User: The target is ATP synthase subunit F from Eubacteriales, possibly just one domain of it: MKMHVISKSNDVLAGFRLAGVVGTNVRNEKQLEDCLELLLGDSDTGIILISQDVYEMGKDIIARRMRDRRLPLLVTIE

The starting design is a 67-residue minibinder: QHLTFEELLKRALRMIRVAKRKVRRQKKRRKKKKKSGKSDEEIEELLEEIIEALEEIEKKLEEALNS

This is the structural model for those sequences.
């Protein structure tokens, strides 16, 4: 089972990378949607960690793409 | 902006602990529901696997801070 972090902050991503957690820098809705598409296509991803500011920016995209899904879990951090 | 190596690790550790608490809360809520079925057991097992993965990452972060 894999996990993935999504953040606007390269410092957050760097800290997680040191622990072996892969992440994606996302700064707009298009980048978020592209990132979600890849992650949702990977059955090994069990949890997505997402910064609060990215979650608020992409709330509608997340709701639409995650509808009717039990996994991955999407959990806000900070 | 140049956070130190230690500051980066401490920030990630705090975030992983937040995530772990939120997933544990979801697991606890599902146990309290009387709804039964194959899908509920599968989700509980996956939630436990996720918690274990978060604990492994937490351990790696703690080890990095102590070395």
């Amino acid at each position: 089972m894999k996990m993935h972090v999504i953040s606007k902050s390269n410092d957050v991503l760097a800290g997680f990378r040191l622990a072996g957690v892969v992440g994606t820098n996302v700064r707009n809705e298009k980048q978020l949607e592209d990132c979600l598409e890849l992650l949702l296509g990977d059955s090994d991803t069990g949890i997505i960690l997402i910064s609060q500011d990215v979650y608020e920016m992409g709330k509608d995209i997340i709701a639409r793409r995650m509808r009717d899904r039990r996994l991955p879990l999407l959990v806000t951090i900070e | 902006q140049h956070l130190t190596f230690e500051e980066l690790l401490k920030r990630a550790l705090r975030m992983i602990r937040v995530a772990k608490r939120k997933v544990r809360r979801q697991k606890k809520r599902r146990k309290k529901k009387k709804k039964s079925g194959k899908s509920d057991e599968e989700i509980e097992e996956l939630l436990e696997e996720i918690i274990e993965a978060l604990e492994e990452i937490e351990k790696k972060l703690e080890e990095a801070l102590n070395s």

How does it sit on the target?

Advisor: The binder has two helices and no reliably predicted placement on the target. All structures and outcomes here are computed predictions, untested by experiment.

User: What does I43F do, in the binder's second helix?

Advisor: It is predicted to bind better, and becomes the working design. The binder now has a defined position, with F43 lying against target loop residues R70 and L71. The broad ring probably covers the leucine and the arginine's hydrocarbon stem more fully than isoleucine can.

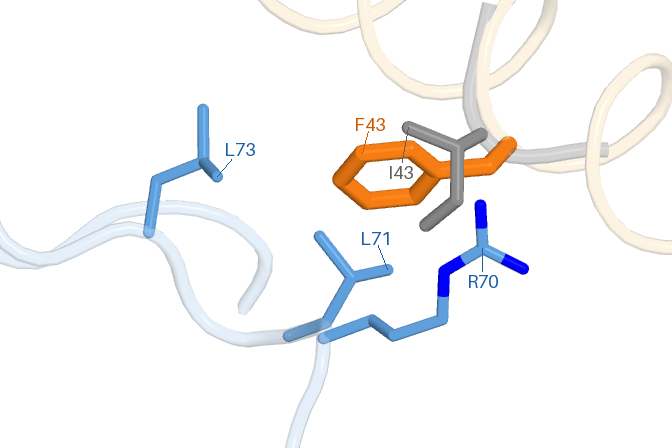
I43F near target R70, L71 and L73, with the old side chain gray, the new one orange and target residues blue. Throughout, dashed lines are the polar contacts of just the one model drawn; some don't hold up in repeat predictions, and the text doesn't count them.

User: And A12G, in the first helix?

Advisor: Binding is predicted to weaken greatly, so alanine stays. Binder A12 rests on G15 and F16 of a target helix, whereas the glycine version has no dependable placement. Glycine removes the contacting methyl group and favors helices less, and either could matter.

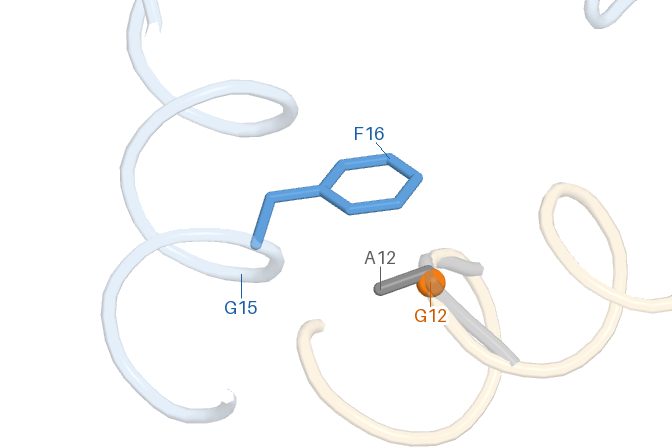
A12G beside target G15 and F16.

User: What about I16A, one turn along?

Advisor: This change is expected to hurt and is dropped. Binder I16 leans on target F16, and with alanine the docking becomes uncertain. A methyl group is probably too short to cover that aromatic ring.

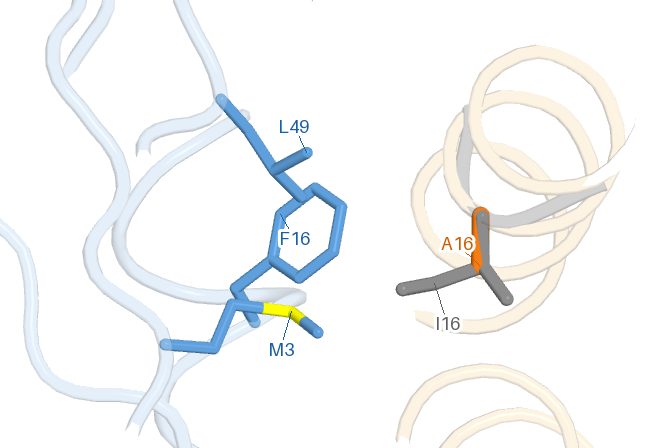
I16A with target M3, F16 and L49.

User: How does A12E fare?

Advisor: It is inferior by the score, so A12 remains. Alanine's fit against target G15 and F16 gives way to an unsettled pose. Glutamate is longer and charged, likely a poor match for a close, nonpolar contact.

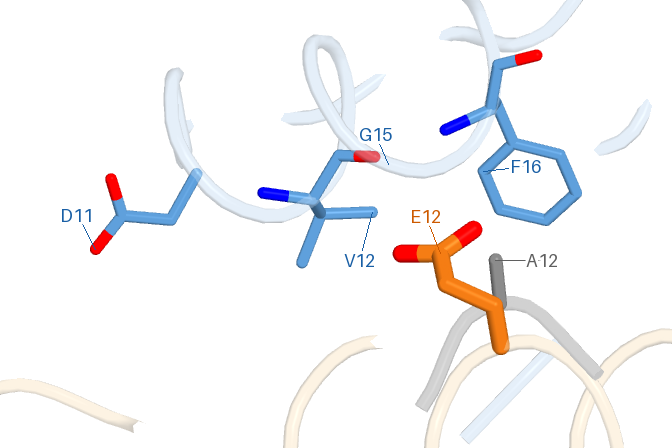
A12E among target D11, V12, G15 and F16.

User: What comes of Q1S+V18I?

Advisor: The pair is predicted to strengthen binding, and both changes are kept. At the binder's tip, S1 only grazes target D11, as glutamine does. In the first helix, V18 brushes target T76, while the larger I18 also just reaches target E78. Such faint contacts explain little, and neither change can be credited alone.

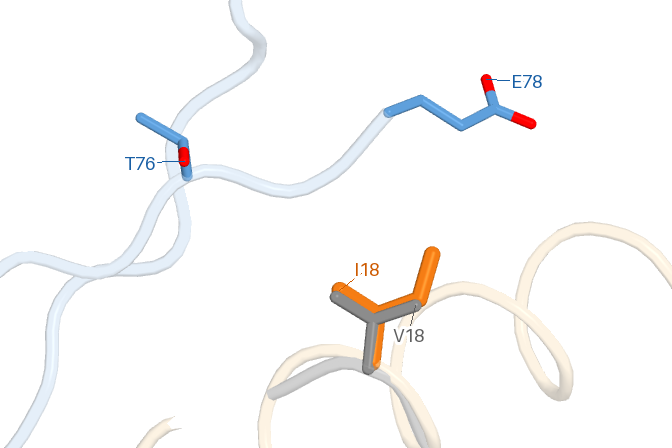
V18I beside target T76 and E78.

User: And A12F?

Advisor: It is predicted to bind far worse and is discarded. With a ring replacing the methyl against target G15 and F16, the binder has no clear position. Target G15 lacks a side chain, which probably lets the helices approach too closely to admit phenylalanine.

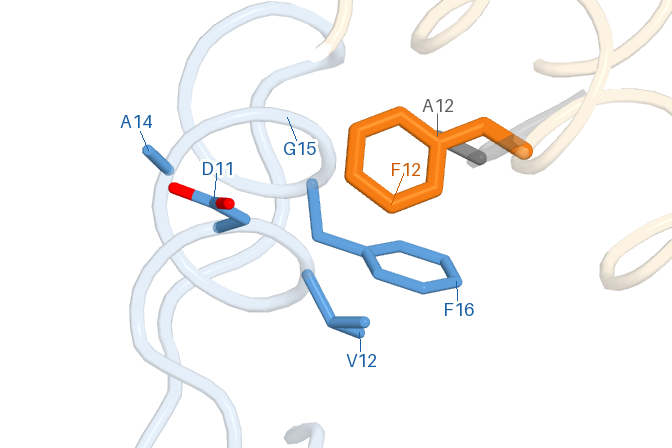
A12F with target D11, V12, A14, G15 and F16.

User: What does I50E do in the second helix?

Advisor: It is expected to hurt, so isoleucine stays. Binder I50 touches target M1, G46, I47 and L73. Glutamate keeps all but I47, which binder L54 picks up. The likely cost is placing a charge on a largely hydrophobic patch.

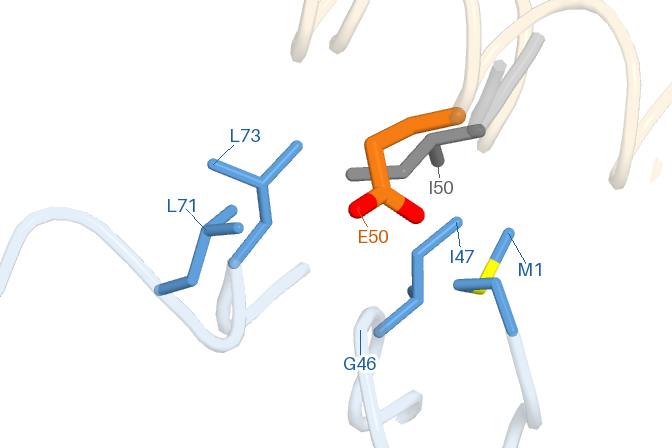
I50E among target M1, G46, I47, L71 and L73.

User: How about L9I+A12M?

Advisor: This step is far inferior by the score, and neither change is kept. In the working design, L9 meets target L18, and A12 meets target G15 and F16; the variant cannot be placed with confidence. Crowding by methionine would fit the other large replacements for A12, but isoleucine's branching near the backbone may also contribute.

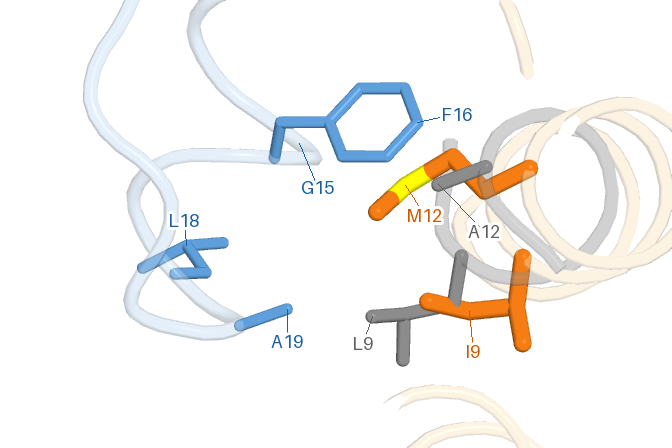
L9I+A12M with target G15, F16, L18 and A19.

User: And A12G+L47F?

Advisor: Predicted binding weakens, so the working design stands. Binder G12 loses target G15 and only skims F16. In the second helix, F47 lies on target L73 just as leucine does. Elsewhere, binder D40 loses its salt bridge to target R70, and binder F43 leaves target L71. Glycine is a plausible cause, given its effect alone, but the part played by L47F is unresolved.

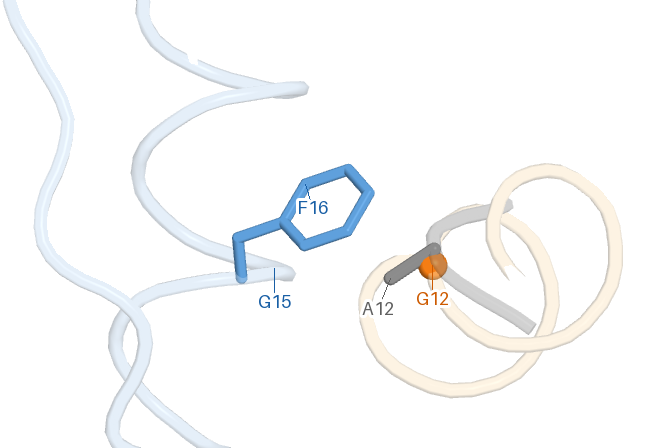
A12G next to target G15 and F16.

User: What does A64L do, near the end of the second helix?

Advisor: It is expected to help and joins the working design. Alanine makes no consistent target contact, while leucine lightly touches L18 and A19 on the target helix. Its extra reach may add a little hydrophobic cover at the edge of the interface.

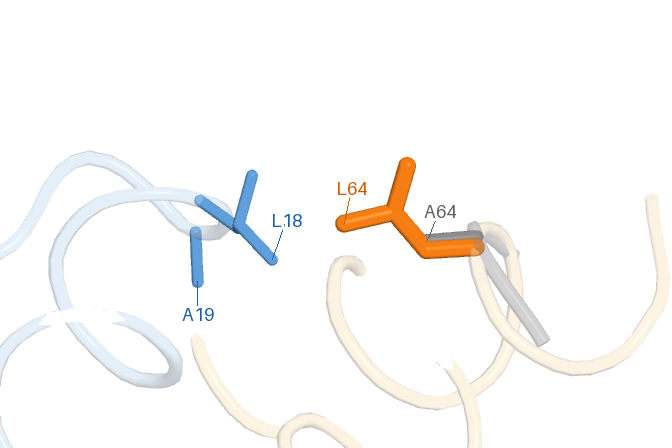
A64L near target L18 and A19.

User: What about I50L+L64Y?

Advisor: Together they are predicted to bind much worse, and both are dropped. Binder L50 retains isoleucine's contacts with target M1, G46, I47 and L73. Binder Y64 still grazes target L18 but loses A19. These small differences do not explain so large a decline, and the step cannot separate the two changes.

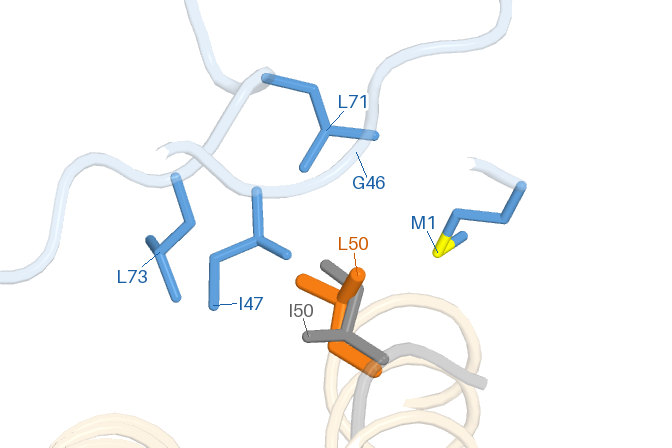
I50L among target M1, G46, I47, L71 and L73.

User: How does M15N+Q26R turn out?

Advisor: It is far superior by the score, so both first-helix changes carry forward. Binder M15 lies against target V12, F16, I77 and E78. Asparagine gives up V12, keeps F16 and I77, and hydrogen-bonds to the E78 backbone. Binder Q26 scarcely reaches target L73, whereas R26 hydrogen-bonds to the backbone of target L74. Binder I18 also settles onto target E78.

The new side chains plausibly satisfy exposed backbone groups along the target's last strand and the residue just beyond it. How the gain divides between them is unknown.

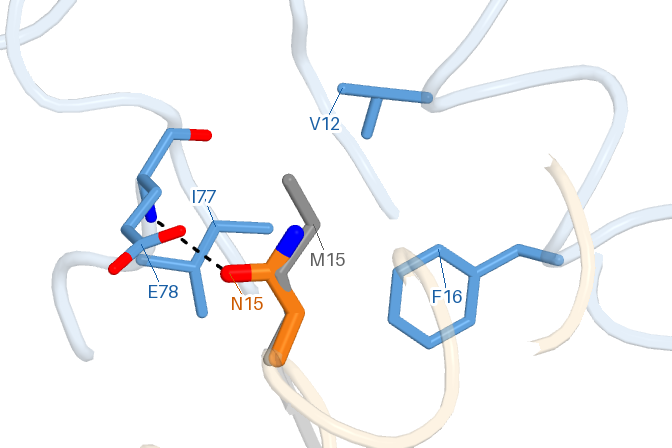
M15N with target V12, F16, I77 and E78.

User: And K22Q+S39I?

Advisor: Predicted binding is about the same, and the pair is not adopted. In the first helix, Q22 preserves lysine's contact with target V75 and its hydrogen bond to the T76 backbone, but loses a second bond to T76. In the second helix, I39 trades serine's two hydrogen bonds with target R70 for a glancing touch. The lost bonds may be worth little because water can replace them, or the changes may offset each other.

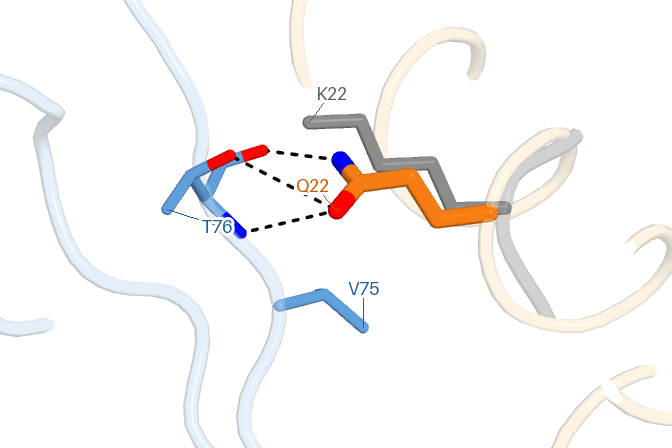
K22Q beside target V75 and T76.

User: What does L46Y do?

Advisor: It comes out roughly level by the score, so leucine stays. From the second helix, L46 touches target L71, and tyrosine adds target M1 and G46. Meanwhile binder I16 loses target F16, so a gain on one helix may be cancelled on the other.

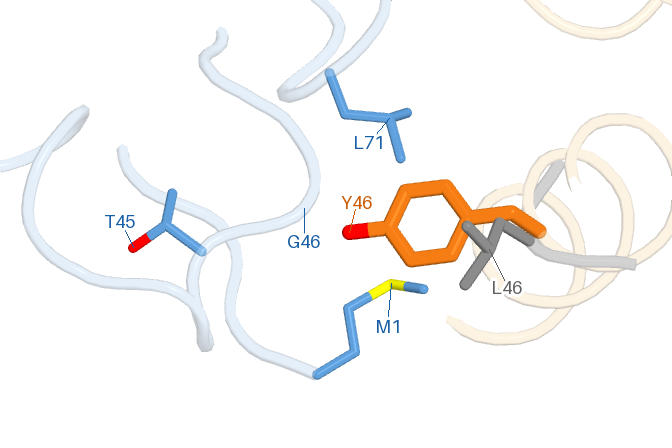
L46Y with target M1, T45, G46 and L71.

User: How about F43H+L54M?

Advisor: The pair is expected to make little difference and is left out. Binder H43 keeps phenylalanine's contact with target R70 but not L71. Farther along that helix, M54 rests on target M3 as leucine does, and M3 gains binder I16 while losing binder I57. Histidine's flat ring may do part of phenylalanine's job, though methionine could be compensating.

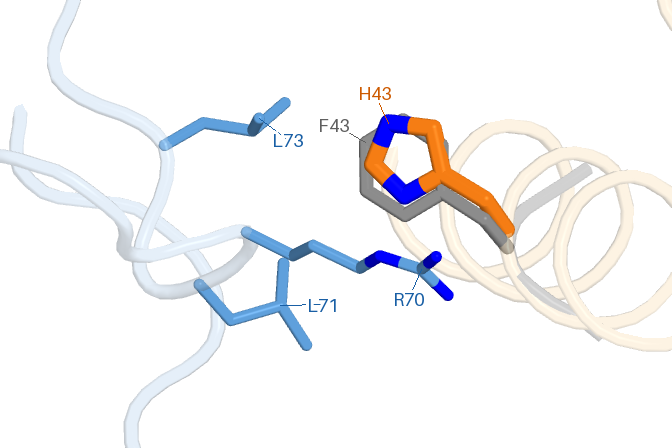
F43H near target R70, L71 and L73.

User: And I50A?

Advisor: It is predicted to bind about equally well, and the working design keeps I50. Alanine holds on to target I47 but loses M1, G46 and L73. Binder F43 moves from target L71 to L73, which binder V23 no longer touches. This repacking may make up for the missing bulk, suggesting that glutamate's problem here is its charge more than lost contact.

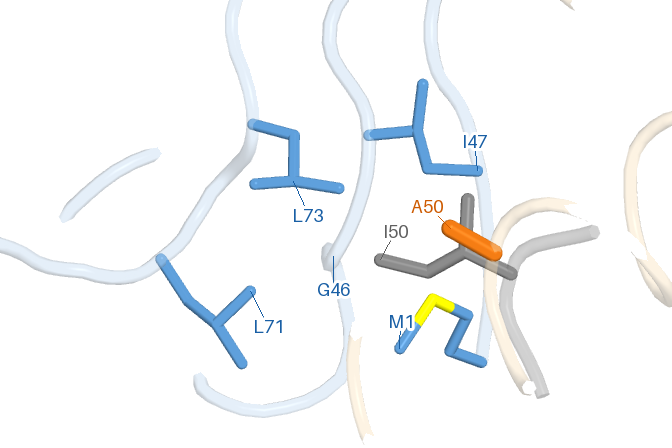
I50A among target M1, G46, I47, L71 and L73.

User: What happens with L64V?

Advisor: Binding is predicted to weaken, so L64 stays. Leucine's light touch on target L18 and A19 disappears, and binder K60 loses target A19 too. Like alanine, valine seems too short to reach, and it is also less suited to a helix than leucine.

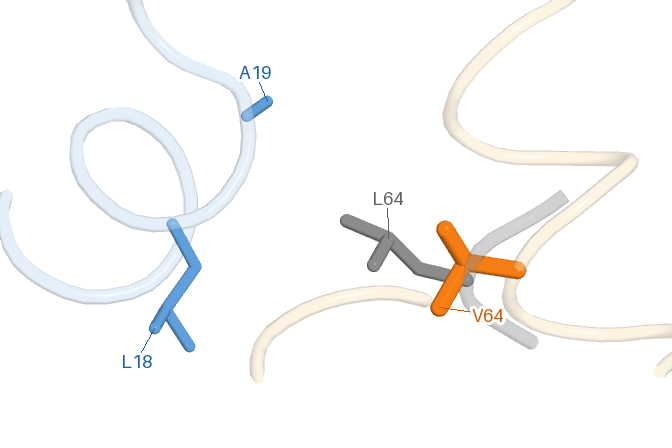
L64V near target L18 and A19.

User: Which design is best overall?

Advisor: It carries Q1S+M15N+V18I+Q26R+I43F+A64L, has a confidently modelled interface, and is predicted to bind far better than the start. Its sequence is: SHLTFEELLKRALRNIRIAKRKVRRRKKRRKKKKKSGKSDEEFEELLEEIIEALEEIEKKLEELLNS

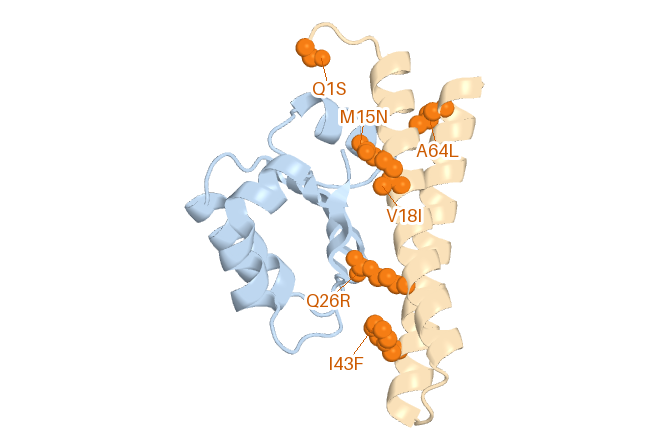
The whole final complex, with the target pale blue, the binder pale orange and side chains that differ from the start as orange spheres.

User: What does this target want from a binder?

Advisor: The predictions favor a close, nonpolar fit against target G15 and F16. That means alanine at binder position 12 and a larger hydrophobic side chain, such as isoleucine, at 16. Along target L74 to E78, they favor polar side chains that hydrogen-bond to the backbone: binder N15, K22 and R26, although N15 and R26 are only assessed together.

On the second helix, they favor a ring at 43 against target R70 and L71, with binder D40 nearby pairing with R70. Binder L46, L47, I50, L54 and I57 form a hydrophobic stripe over target L71, L73, I47 and M3, though position 50 tolerates alanine. At 64, leucine's reach toward target L18 and A19 is preferred.

The predictions argue against glycine, bulk or glutamate at binder position 12, alanine at 16, glutamate at 50, shorter side chains at 64, and the combination I50L+L64Y.